# Fitting a minibinder to a NusG-like domain

The site on this target, a NusG-like N-terminal domain-containing protein from Eubacteriales, mixes exposed hydrophobic side chains with many acidic and several basic ones. A binder must cover the greasy patches without stripping water from charges that it cannot pair. All structures and binding effects here are computed estimates that no experiment has tested.

Target sequence: MNQKYIEDCMEVRIPPRWYVMRTIKGKEQEAASLLDRRIDHTLWQSCRILKKQQLFRTQGSYLLSRKDMFPGYIFIYTEFSMELAEELKKSRKFPQLVGNQLDGLVPVEEADLYFLENVCGKNLGHDMGLSTVQVDGKGCVQSANGALKPYVGRIIRQRLRHRYVTAEVPLFNRCENVLFGIRMEGDPI

Starting binder, 93 residues with three helices: GRRRGPRGLLAFPPELSERREIRRLQAEILALSERLYRAARSRAQRRIIRRAIRKYKRLFRLQNKARYMSESEIRDIRRFLRQVIRKHRRVLA

Each mutant changes the binder and is compared with the working design, the best one so far.

## 1. A52G

Binder A52, in helix 2, rests its methyl group against target M10. With glycine here, the modelled interaction gets much stronger, and this mutant becomes the working design.

G52 hardly reaches M10, but binder Y56, L59 and K87 gain contacts with target M10, I14 and D8, respectively, while binder F80 leaves target V12. Glycine usually costs helix stability, so the likely compensation is that removing the methyl lets the surrounding surfaces settle together.

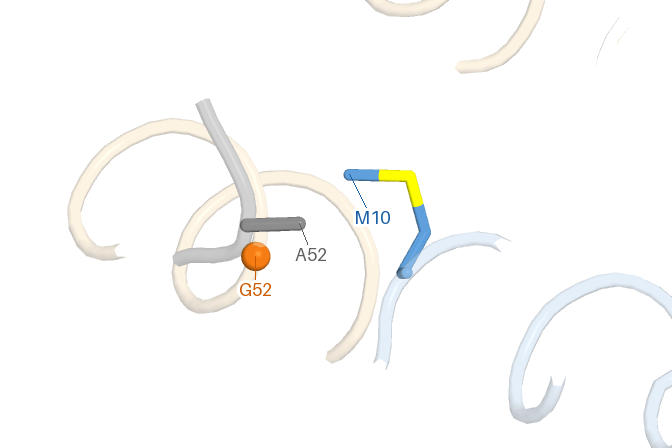
A52G beside target M10, with the old side chain in gray, the new residue in orange and the target in blue. Here and below, any dashes link polar atoms that lie close in one sampled model; the text counts only contacts that most of the models share.

## 2. Y56M/E73Y

Binder Y56, in helix 2, hydrogen-bonds to the backbone of target C9 and touches M10 and V12. Binder E73, in helix 3, lies against target P107. The pair is a predicted loss and is dropped.

M56 keeps the hydrophobic contacts but lacks the hydroxyl for that bond. Y73 adds target Y19 and M82 and a hydrogen bond to S81, while binder L59 and H88 lose target I14 and M10. The missing backbone bond may matter, but neither change is tested alone.

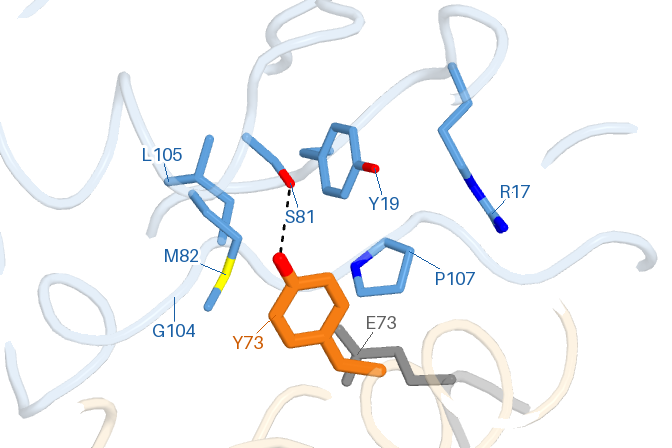
E73Y among target residues including Y19, S81, M82 and P107.

## 3. A66E

Binder A66, in the loop after helix 2, only grazes target M82. Glutamate ranks far lower, so alanine stays.

E66 ends up near target E110 in a shifted pose, and binder L62, Q63 and S70 lose contacts with target E86, M82 and E109. Repulsion from this acidic surface is a plausible cause.

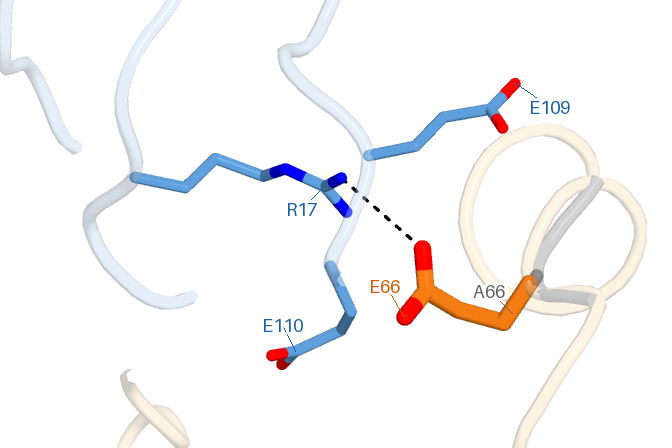
A66E with target R17, E109 and E110, the old binder superimposed on the new pose.

## 4. I49E

Binder I49, in helix 2, nestles against target I6 and M10. Glutamate is predicted to be very harmful and is rejected.

The mutant cannot be placed reliably on the target, so its contacts are unknown. A carboxylate is costly to bury between nonpolar side chains, which probably explains the result.

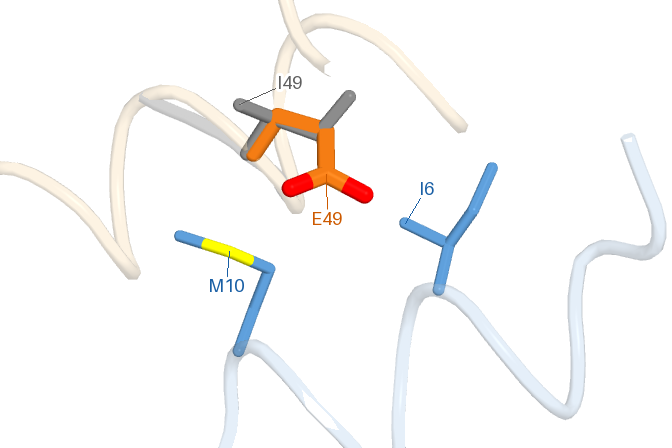
I49E overlaid on the earlier design's pose, beside target I6 and M10.

## 5. A39M

Binder A39, in helix 1, touches target M1. Methionine leaves the ranking about level and is not adopted.

M39 meets that same residue and nothing new, so the extra length apparently has little to cover.

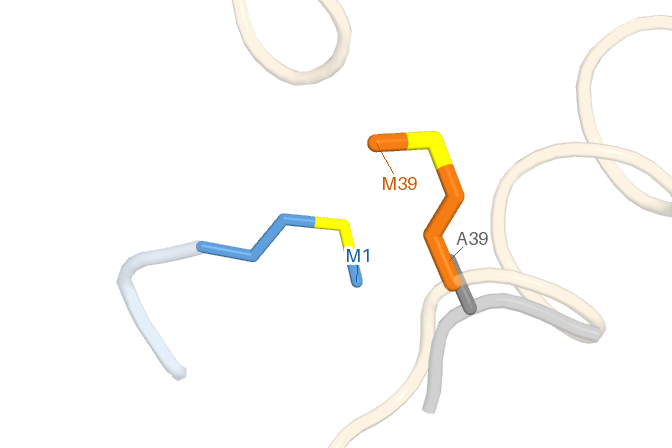
A39M next to target M1.

## 6. H88L

Binder H88, in helix 3, leans on target C9 and M10. Leucine is predicted to be harmless but no improvement, and histidine stays.

L88 keeps only C9, while binder L36 picks up target M1 and I6. These small differences in packing may cancel.

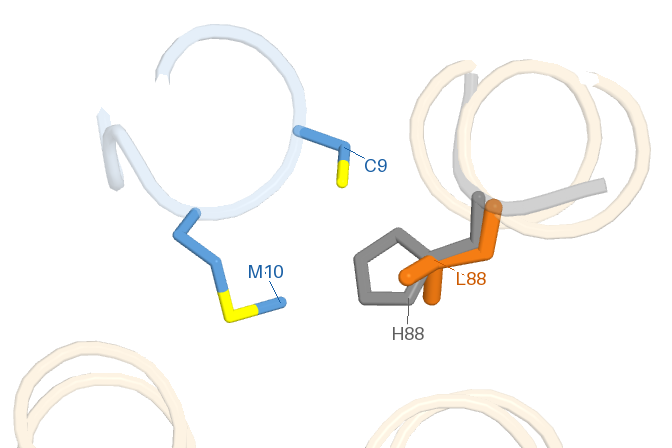
H88L with target C9 and M10.

## 7. R41P

Binder R41, in the loop between helices 1 and 2, brushes target M1. The modelled interaction is essentially unchanged by proline, and the working design stands.

P41 has no consistent partner. Binder L36 replaces A39 against target M1, and binder R58 gains a salt bridge to target E83. The loop seems to tolerate a rigid residue here.

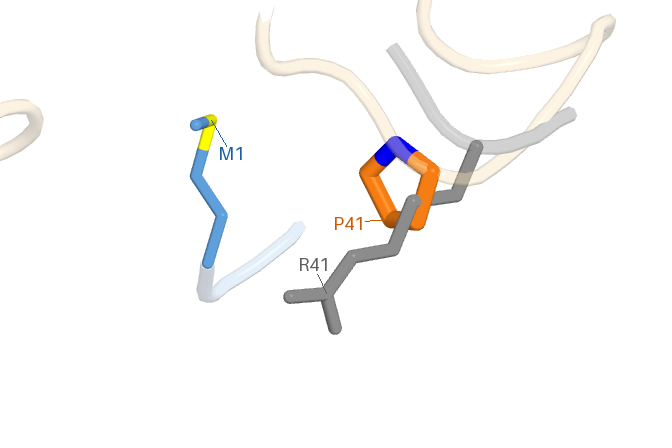
R41P near target M1.

## 8. A66K

Binder A66, with its faint contact to target M82, now becomes lysine. This mutant ranks higher and takes over as the working design.

K66 lays its hydrocarbon stem against target M82 and L102 and hydrogen-bonds to the backbone of L102 and L105. An ammonium group can donate to backbone carbonyls, whereas glutamate's carboxylate cannot. That difference, along with the acidic surroundings, would account for both results at this position.

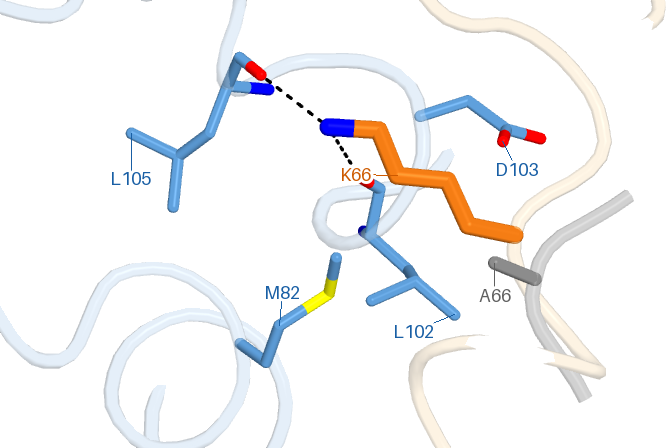
A66K with target M82, L102, D103 and L105.

## 9. R7G/S70T

Binder R7, in the N-terminal loop, sits near another positive charge, target R22. Binder S70, just before helix 3, hydrogen-bonds to target E109. Together the changes give a predicted gain, and both are carried forward.

The G7 backbone hydrogen-bonds to target R22, although binder R4 now approaches the like-charged target R174. T70 keeps the bond to E109 and adds contact with target P107. Relief of repulsion or threonine's extra methyl could be responsible, and this mutant cannot separate them.

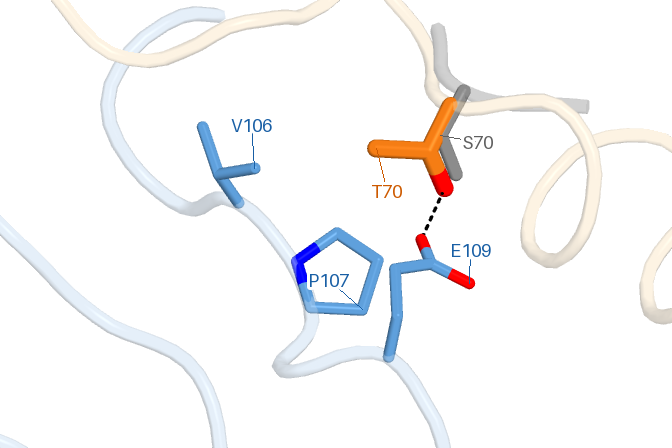
S70T beside target V106, P107 and E109.

## 10. L10V/L36G

Binder L10, in the N-terminal loop, lies across target F172, N173 and R174. Binder L36, in helix 1, skims target M1, C9 and M10. Shortening both is expected to hurt, so the leucines remain.

V10 reaches only N173, G36 retains just a faint touch on M1, and binder A39 loses its M1 contact. Reduced packing could be the cause, as could glycine loosening helix 1.

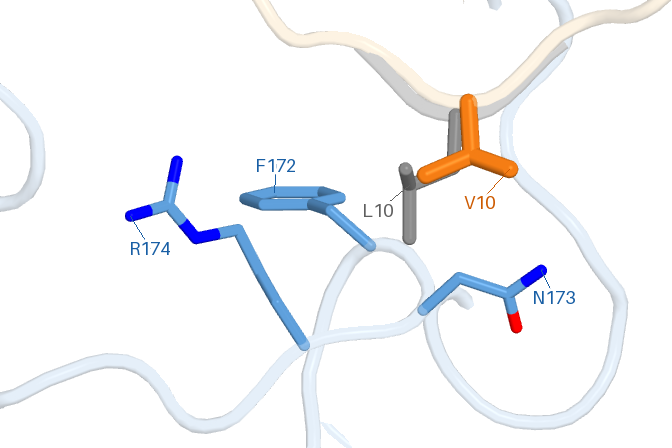
L10V with target F172, N173 and R174.

## 11. G7R

Binder G7, whose backbone bonds to target R22, returns to arginine while T70 stays in place. The ranking barely moves, and glycine is retained.

R7 makes a backbone hydrogen bond to target R174 instead. Binder P6 leaves target D103, and binder R58 meets target E83. Since reversing R7G costs so little, S70T probably supplies most of the predicted gain in mutant 9.

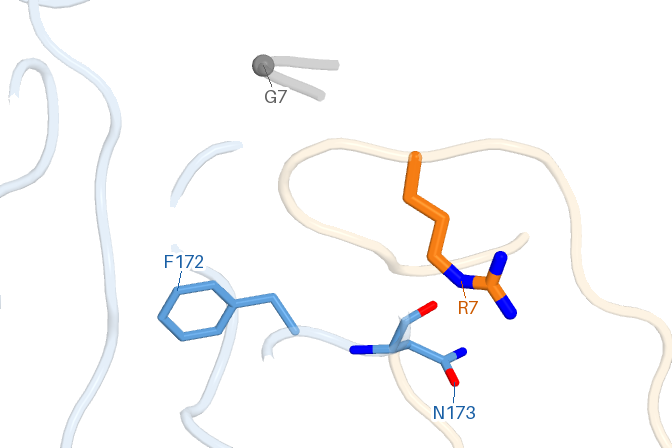
G7R near target F172 and N173, the old binder superimposed on the new pose.

## 12. I49W

In the working design, binder I49 contacts target I6. Tryptophan is predicted to be neutral and is not kept.

W49 spreads over target I6, C9 and M10, yet the broader contact brings no clear advantage. Read alongside I49E, this suggests that nonpolar character matters more here than size.

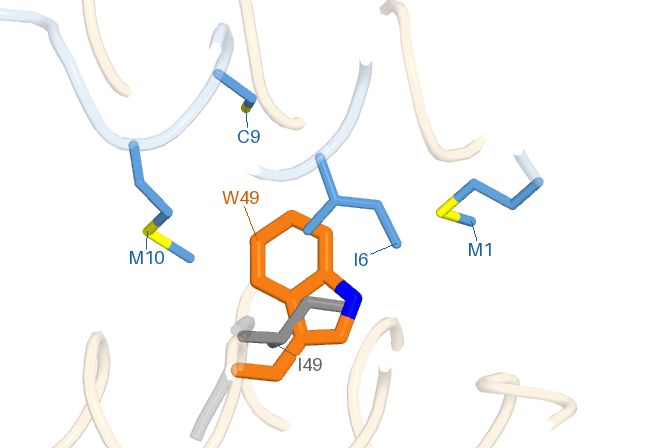
I49W with target M1, I6, C9 and M10.

## 13. R4E/K65W

Binder R4, in the N-terminal loop, touches target R174 despite their shared charge. Binder K65, at the end of helix 2, rests on target L102 near the positive K89. The modelled interaction gets weaker, and both changes are discarded.

E4 forms a salt bridge with R174, but W65 scarcely meets L102. Binder F80, Q83 and V84 all lose target V12, though binder Y56 gains it. Poorer seating of helix 3 may outweigh the new charge pair, and either change could be responsible.

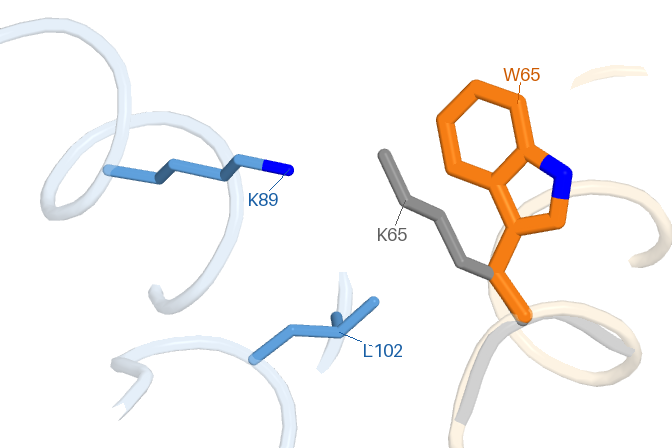
K65W beside target K89 and L102.

## 14. R67P/K87R

Binder R67, in the loop after helix 2, holds target D103 through a salt bridge and a backbone hydrogen bond. Binder K87, in helix 3, touches target C9. The result is a large predicted loss, so neither change is kept.

P67 makes no lasting contact, R87 only skirts target D8, C9 and E11, and the salt bridge from binder R58 to target E86 disappears. Proline has neither a charge nor a backbone NH to offer D103, making it the likelier culprit, although it is not tested alone.

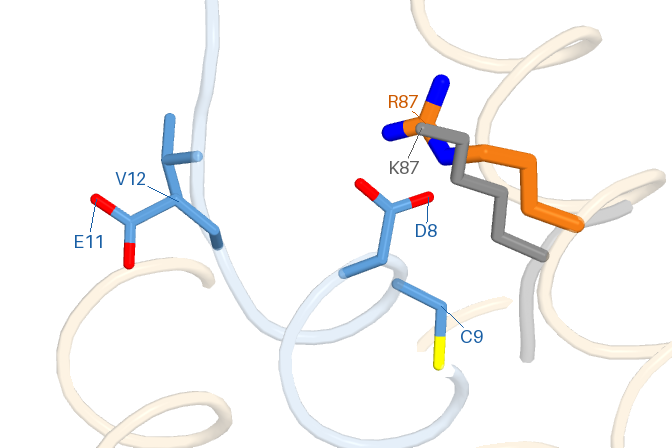
K87R with target D8, C9, E11 and V12.

## 15. L10I

Binder L10, spanning target F172, N173 and R174, becomes its isomer isoleucine. The two rank about equally, and leucine stays.

Like valine, I10 keeps only N173. Losing the other contacts therefore seems tolerable, which points toward L36G as the trouble in mutant 10 without proving it.

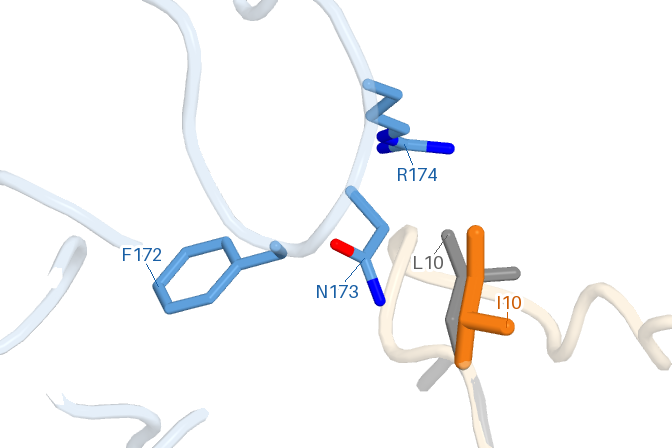
L10I beside target F172, N173 and R174.

## 16. K65R

Binder K65 lies against target L102 and close to K89. Arginine is expected neither to help nor to hurt, and lysine is kept.

R65 remains near the like charge and gives up L102. That contact appears dispensable, so its weakening alone is unlikely to explain mutant 13.

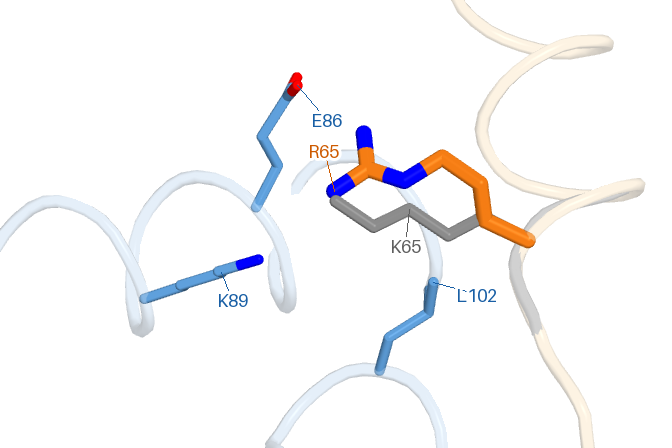
K65R with target E86, K89 and L102.

## What this target wants from a binder

The best design is mutant 9, which carries R7G/A52G/A66K/S70T and ranks far above the start.

Its sequence: GRRRGPGGLLAFPPELSERREIRRLQAEILALSERLYRAARSRAQRRIIRRGIRKYKRLFRLQNKKRYMTESEIRDIRRFLRQVIRKHRRVLA

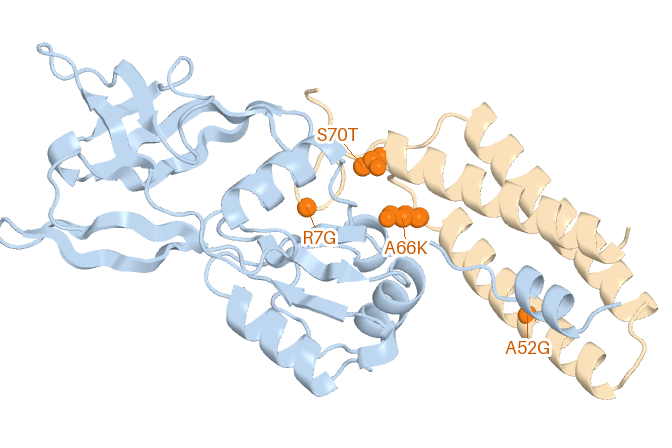
The whole final complex, with the target pale blue, the binder pale orange and side chains that differ from the start as orange spheres.

Against the target's N-terminal helix, the predictions favor a close, nonpolar fit, with glycine at binder position 52 and a hydrophobic side chain at 49. Nearby, binder Y56 hydrogen-bonds to the backbone of target C9 and V12, and binder F80 covers target V12 through I14, though neither contribution is isolated.

Along the target stretch from L102 to E109, they favor hydrogen-bond donors that also pack: lysine at binder position 66 and probably threonine at 70. Salt bridges from binder R67 to target D103, binder D76 to target R17, and binder R58 and R61 to target E86 round out the modelled interface.

The predictions argue most clearly against glutamate at binder positions 49 and 66. Paired changes cast more tentative doubt on proline at 67, glycine at 36 and removal of the Y56 hydroxyl. Extra hydrophobic bulk at 39 or 49 is tolerated but brings no predicted gain.